Researcher: The target is a Roadblock/LAMTOR2 domain-containing protein from Bdelloidea: MTLPQLFAHIDGIEAVLVLDKDGTPILKLPTAEIVDQLDLQTIIPSAQTLQDQSQRTNLKKLKTIVTYWSARQIITYNVPPLVFIIAADTTVNTGALLNLYTDFQTIATENFTNKS

The starting design is a 94-residue minibinder: SRRRRRFRPPRFRPRGGPRKIRFRFILVRLGGRPVEVEVEHIITSEDPFDEEDVERLADLVFDVFIREIARKYGVSEEDVYEDLEEVEFYFEED

Computed backbone of the complex, before any changes:
């Protein structure tokens, strides 16, 4: 399953953000404009901060962080060397979103472990 | 700081530690005005958290909450800290 296919697979996903090992966004779906608008309206910066600080404090054990705020849930997936972040409506089943972790492991291995 | 100590409620650590921890922040006042703020973080790990992990994680989550509320409501972090009256801290084991 590819990242764009995720939106057809699960109704209610609003955005997907992928960060590299330096915390730099390398992919914003559906568009950078939509992701950036959600970033201003939600606590996506908080999720990025939690992920970054967890690495600095030797909390590399973290697997997922689910944050419920207002009408949204933000899920951060620690899939070293990448971090995946999903913003979704709170009506989406959180367990179904958490099950994506193994899919993200596969995506990271197949699409982002290349050489550059 | 001593506020980090007051935030860190006593908790029991069972054998092996938890793999899933829930933090729930409820703020009912901010700057003397009533508000309805509830933020919940559910954090999972591949390995059990030990006591030091839980302490560091709680400090981090607390700091992030204070910062984001201050940013969202346009108040100082100190104002949020002073008005934060209710924090719930749960262990969830699977």
């Amino acid at each position: 399953m590819t990242l764009p296919q995720l939106f057809a697979h699960i109704d209610g996903i609003e955005a997907v953000l992928v960060l590299d090992k330096d915390g730099t966004p390398i992919l914003k779906l559906p568009t950078a404009e939509i992701v950036d608008q959600l970033d201003l309206q939600t606590i996506i910066p908080s999720a990025q901060t939690l992920q970054d600080q967890s690495q600095r404090t030797n909390l590399k054990k973290l697997k997922t962080i689910v944050t419920y705020w207002s009408a949204r849930q933000i899920i951060t997936y620690n899939v070293p060397p990448l971090v995946f972040i999903i913003a979704a409506d709170t009506t989406v089943n959180t367990g179904a979103l958490l099950n994506l972790y193994t899919d993200f492991q596969t995506i990271a291995t197949e699409n982002f472990t290349n050489k550059s | 700081s001593r506020r980090r100590r007051r935030f860190r409620p006593p908790r029991f650590r069972p054998r092996g530690g938890p793999r899933k921890i829930r933090f729930r922040f409820i703020l009912v006042r901010l700057g003397g005005r009533p508000v309805e703020v509830e933020v919940e973080h559910i954090i999972t790990s591949e390995d059990p958290f030990d006591e030091e992990d839980v302490e560091r994680l709680a400090d981090l989550v607390f700091d992030v909450f204070i910062r984001e509320i201050a940013r969202k409501y346009g108040v100082s972090e100190e104002d949020v800290y002073e008005d934060l009256e209710e924090v719930e801290f749960y262990f969830e084991e699977d």

Where do they meet?

Modeller: The binder's second strand pairs with the target strand running from K63 to Y68. Its first helix lies against target helix residues I43 to T57 and reaches L59 and W69 in the loops. Every structure and binding outcome here is computed, not measured.

Researcher: In the opening round, does I42V/P48S make the binder stick better?

Modeller: No, predicted binding is worse. In the pairing strand, valine keeps the backbone hydrogen bond to target V66 but loses isoleucine's contact with Y68. Loop residue S48 adds a backbone bond to target K61. The shorter side chain may be the cost, though the changes aren't separated.

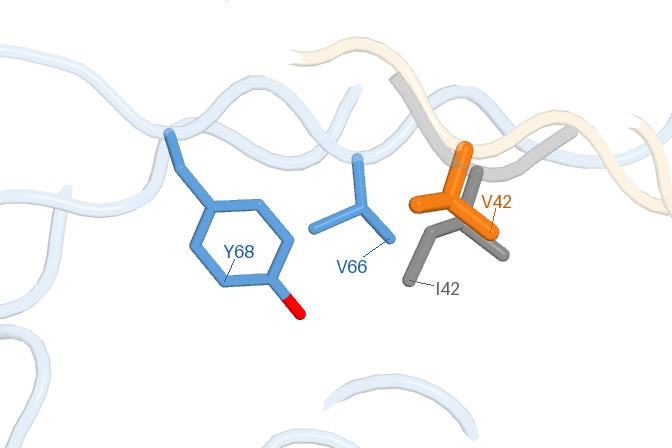
I42V beside target V66 and Y68, with the old side chain gray, the new one orange and target residues blue. These views use one predicted model apiece and draw its polar contacts as dashes; the text counts only contacts that most of the models share.

Researcher: Is E40K/K72R predicted to be the better binder?

Modeller: Yes, and it becomes the incumbent. Strand residue 40 still pairs with target Y68, and helix residue 72 still rests on W69. Elsewhere, binder V37 and E68 now reach W69, and V61 meets L50. That suggests a snugger fit, but neither change can claim it alone.

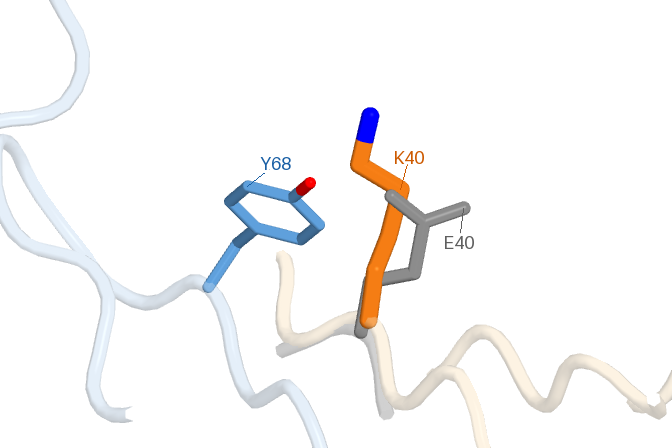
E40K next to target Y68.

Researcher: Does K40E/L57F leave binding intact?

Modeller: No, it is predicted to impair it severely. Restoring glutamate keeps the Y68 contacts, while helix residue F57 extends beyond target L59 to L62. Binder V37 leaves W69. Either the charge reversal or crowding by the ring could be responsible.

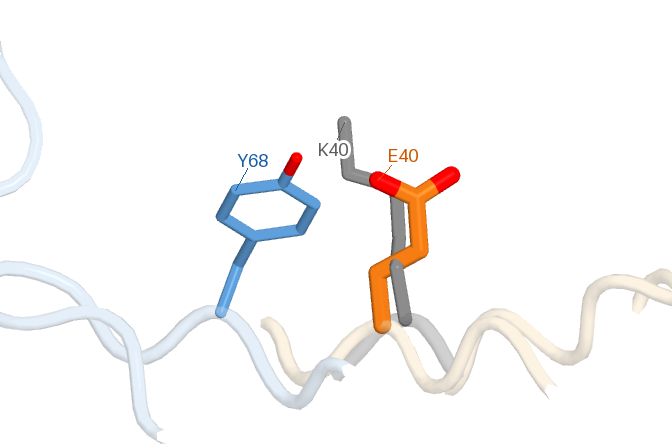
K40E next to target Y68.

Researcher: Is H41Y favourable or unfavourable?

Modeller: Neither; it looks neutral in the prediction, so the incumbent stays. Tyrosine lies against target T67 but gives up histidine's hydrogen bond to it. Binder V37 loses W69, while salt bridges form from binder D50 to target K60 and binder R72 to target D39. Gains and losses may cancel.

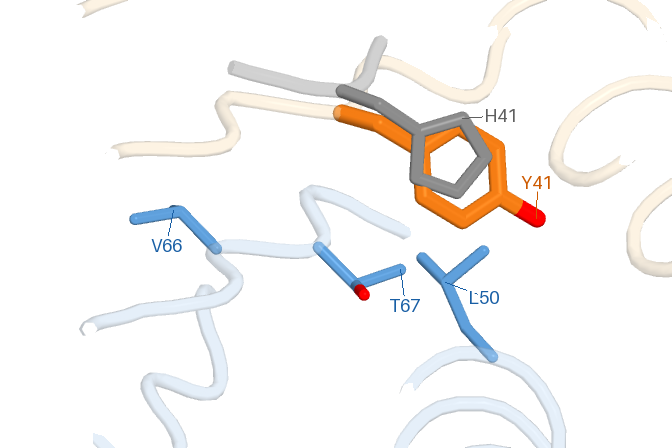
H41Y with target L50, V66 and T67.

Researcher: Does L57M/V64E compromise binding relative to the incumbent?

Modeller: Yes, in the model it does. M57 adds target L62 to its L59 contact. On the same helix, E64 keeps S46 and L50, hydrogen-bonds to S46 and reaches T49. Putting a charge against leucine may cost more than that bond repays, though methionine could contribute.

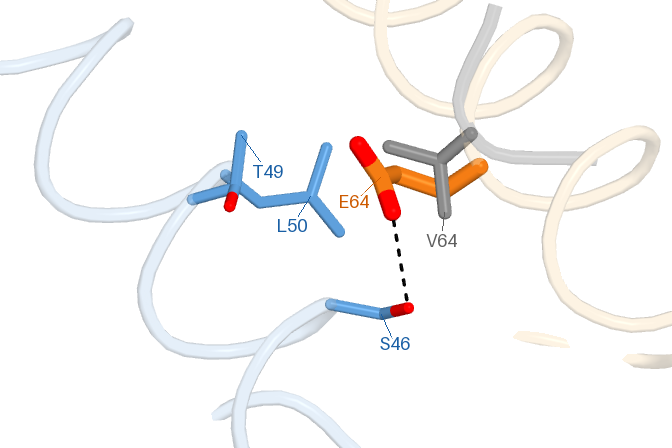
V64E facing target S46, T49 and L50.

Researcher: Rate V37H/E46Q: helps, hurts or neutral?

Modeller: It hurts predicted binding. Strand residue 37 still touches target W69, but loop residue 46 loses its backbone bond to K61 and now sits against K63. Removing an acid near these lysines plausibly weakens the attraction, although histidine's part is unresolved.

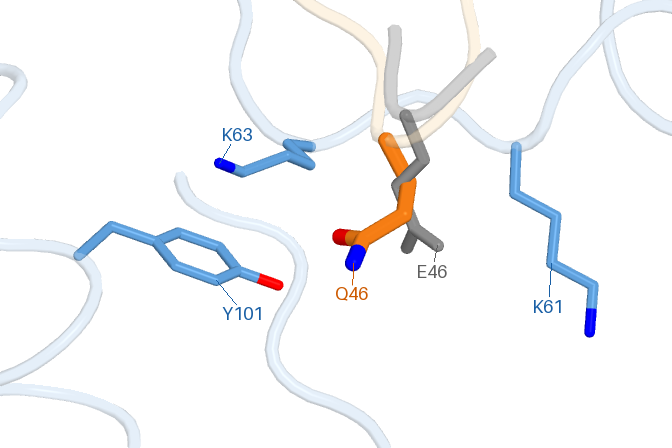
E46Q near target K61, K63 and Y101.

Researcher: Does P10K/E68L improve binding?

Modeller: Yes, the prediction improves, and both changes carry forward. Position 10, in a loop, has no lasting target contact either way. On the helix, E68 touched target I43 and W69 and hydrogen-bonded to S46; leucine instead nestles against T42 and W69. A nonpolar side chain should suit the tryptophan, but an indirect effect from K10 remains possible.

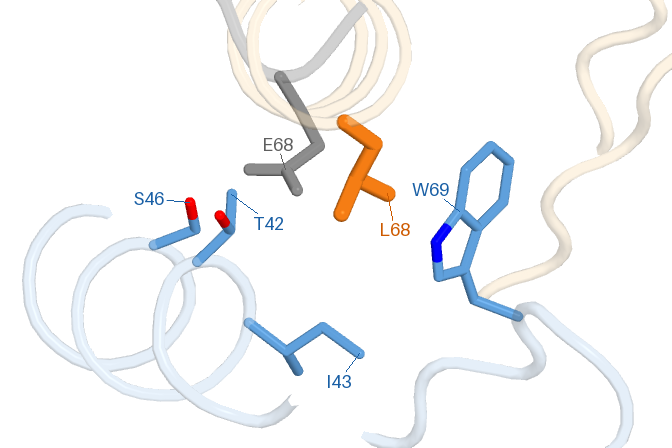
E68L among target T42, I43, S46 and W69.

Researcher: Is E46R/L68I expected to bind better?

Modeller: No, it is predicted worse. R46 keeps the K61 backbone bond and adds hydrogen bonds to target Y101 and the backbones of K60, L62 and N78. I68 keeps W69 but trades T42 for S46. Meanwhile, binder F49 loses target L62, and binder L60 loses L50. The new bonds may not repay the lost hydrophobic packing.

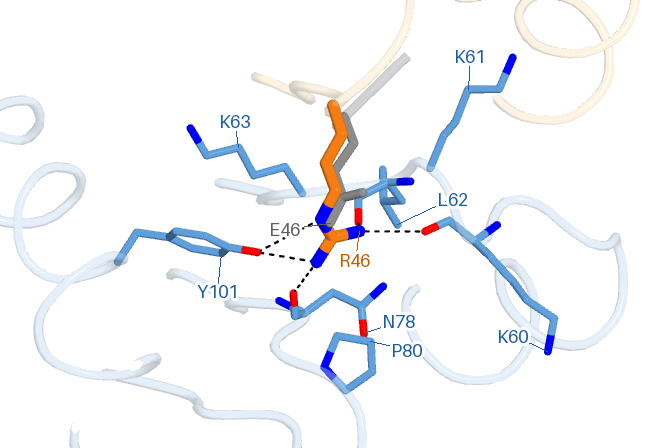
E46R with target K60, K61, L62, K63, N78, P80 and Y101.

Researcher: Does V64I leave binding intact?

Modeller: No, modelled binding suffers. Valine touched target S46 and L50, whereas isoleucine keeps only S46. Binder R56 also loses its bond to the T57 backbone. I infer that even one extra carbon disturbs how the helices sit together.

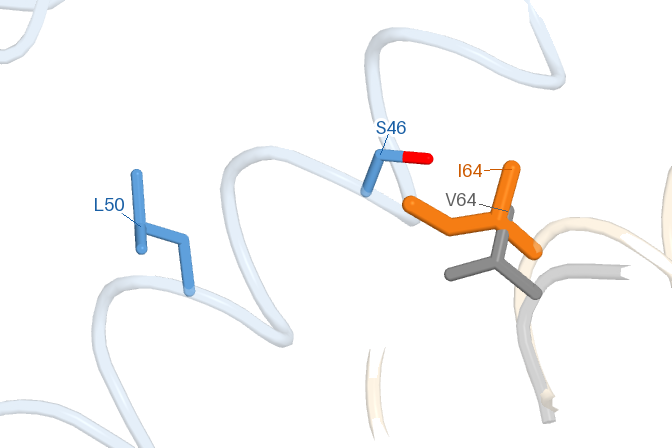
V64I facing target S46 and L50.

Researcher: State whether E38P is favourable or unfavourable.

Modeller: Strongly unfavourable, by the prediction. This strand glutamate only grazed target Y68 and W69. Proline presses on T67 and W69, while binder V37 and V39 both lose W69, though V39 gains a backbone bond to Y68. Proline lacks an amide hydrogen and restricts the backbone, so it probably distorts the strand.

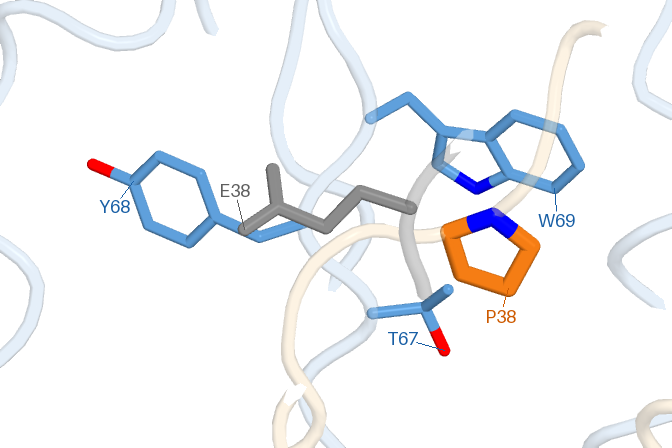
E38P near target T67, Y68 and W69, with the old binder laid onto the new pose.

Researcher: Does E38D/I42A compromise binding?

Modeller: Yes, the predicted loss is large. D38 only brushes target Y68, and binder V37 leaves W69. A42 keeps its backbone bond to V66 but no longer covers V66 or Y68 with its side chain. That echoes the valine variant, although both came with another change.

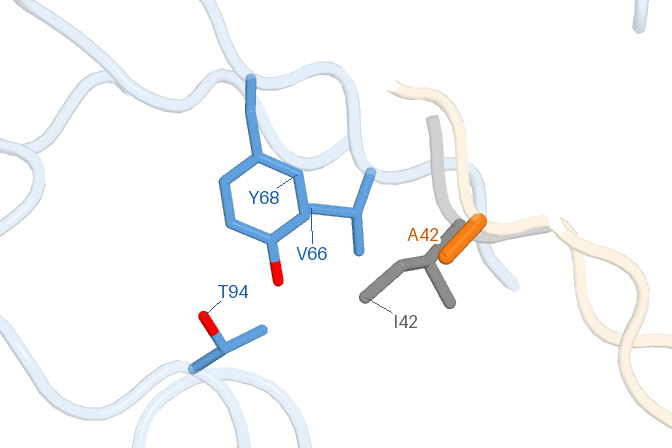
I42A with target V66, Y68 and T94.

Researcher: How would you rate L57Y/L68V?

Modeller: It hurts the prediction badly. Y57 keeps target L59, reaches L62 and hydrogen-bonds to the K60 backbone, but binder F49 loses L62, perhaps displaced by the ring. V68 holds W69 but loses T42. Crowding at one end of the helix and underfilling at the other could both matter.

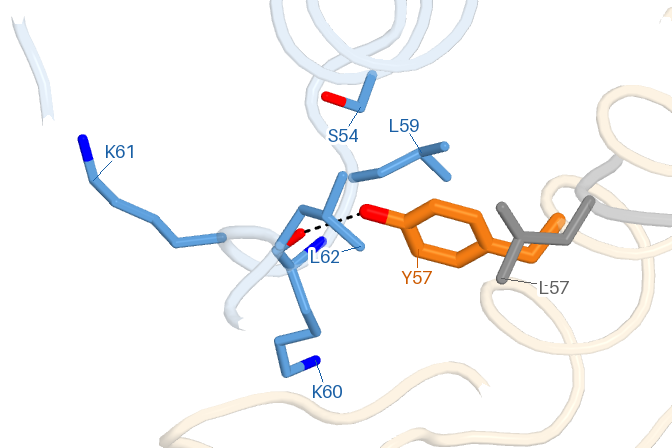
L57Y with target S54, L59, K60, K61 and L62.

Researcher: Does I42L make the binder stick better?

Modeller: No, predicted binding stays roughly level, and I42 is retained. Leucine keeps the backbone bond and side-chain contact with target V66 while losing Y68. So touching Y68 from here seems dispensable, and hydrophobic bulk may matter more.

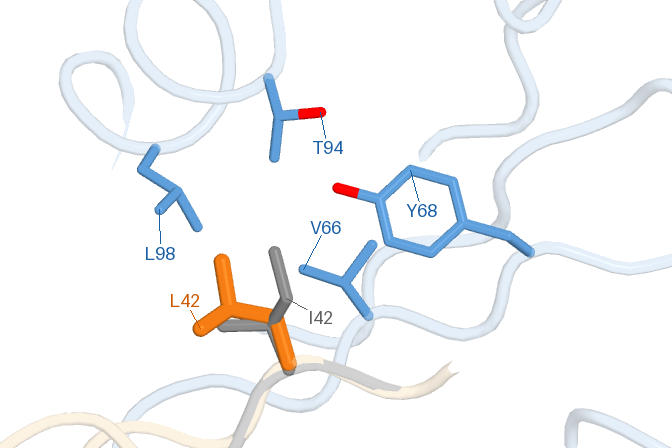
I42L with target V66, Y68, T94 and L98.

Researcher: On the present incumbent, is H41Y predicted to be better?

Modeller: Yes, and it is carried forward. Tyrosine gives up the hydrogen bond to target T67 and only skims S46, I65, V66 and T67. Binder L68 gains S46, L60 shifts from L50 to S54, and R72 bonds to the D39 backbone, while V37 loses W69 and I42 loses Y68. The benefit may come from reseating the helix. This change looked neutral before P10K/E68L, so its value appears to depend on the background.

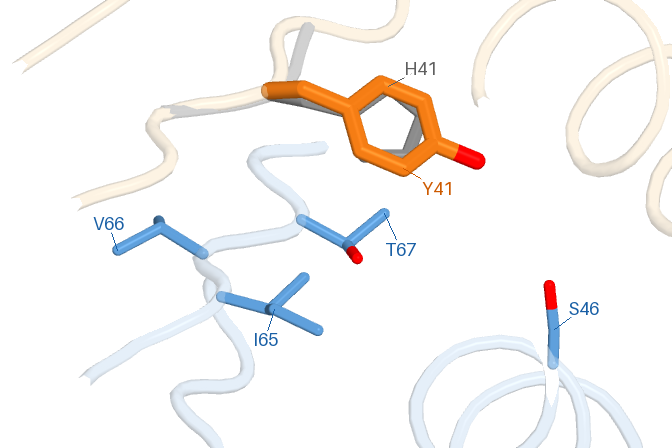
H41Y with target S46, I65, V66 and T67.

Researcher: Does I43V/L60I leave binding intact?

Modeller: No, it impairs predicted binding. Strand residue V43 keeps target L62 and adds I65, while helix residue I60 keeps Q53 but swaps S54 for L50. Binder L68 loses S46, and R72 loses its D39 backbone bond. Either change might have shifted the helix.

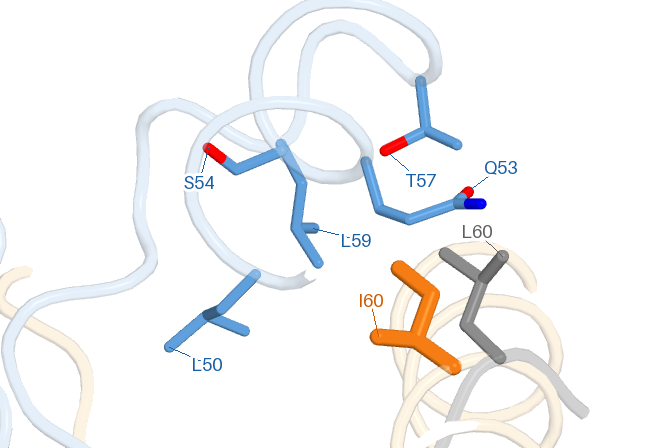
L60I with target L50, Q53, S54, T57 and L59.

Researcher: Is E38W favourable or unfavourable?

Modeller: Unfavourable in the model. Like glutamate, tryptophan makes only glancing contact with target Y68 and W69, so local contacts explain little. Further away, binder Y41, I42 and I43 gain packing, but L68 loses S46 and R72 loses its hydrogen bonds to D39 and T42.

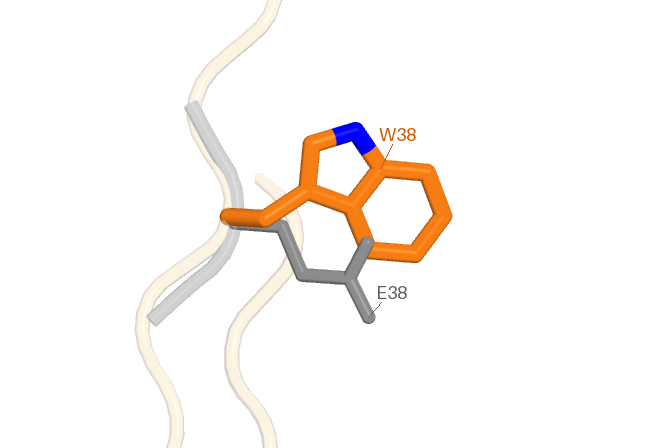
E38W, with no target residue close enough to be drawn.

Researcher: Which design comes out best overall?

Modeller: The one carrying P10K/E40K/H41Y/E68L/K72R, predicted to bind far better than the start, with a confidently modelled interface: SRRRRRFRPKRFRPRGGPRKIRFRFILVRLGGRPVEVEVKYIITSEDPFDEEDVERLADLVFDVFIRLIARRYGVSEEDVYEDLEEVEFYFEED

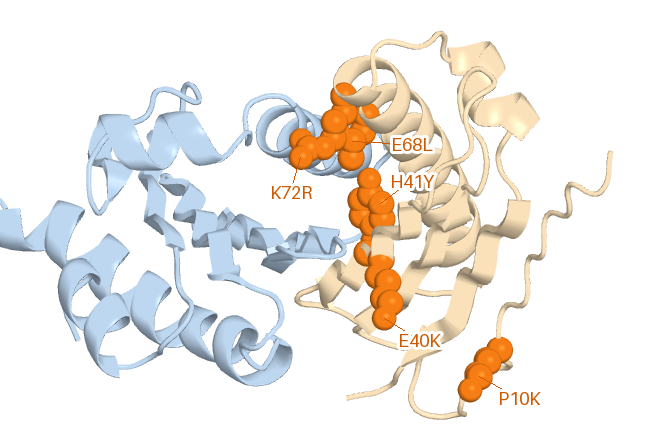
The final complex, with the target pale blue, the binder pale orange and side chains that differ from the start as orange spheres.

Researcher: What does this target want from a binder?

Modeller: The predictions favour a regular strand whose residues 40, 42, 44 and 46 pair with the target backbone from Y68 back to K61. Isoleucine or leucine suits binder position 42, and tyrosine suits 41 in this background. Acidic E46 and D53 sit near the target's lysines, with D53 forming a salt bridge to K60.

They also favour closely fitted hydrophobic side chains: binder I43 and F49 on target L62, L57 on L59, L60 against Q53 and S54, and V61 and V64 on L50. Target W69 is surrounded by binder V39, L68, I69 and R72, and that arginine also holds D39 and T42.

The clearest things to avoid are proline or tryptophan at 38 and isoleucine at 64. Paired changes also argue, less directly, against shrinking 42, replacing E46 or L57, charging 64, or putting isoleucine or valine at 68. Extra hydrogen bonds are no guarantee: several designs that gain them are predicted to bind worse.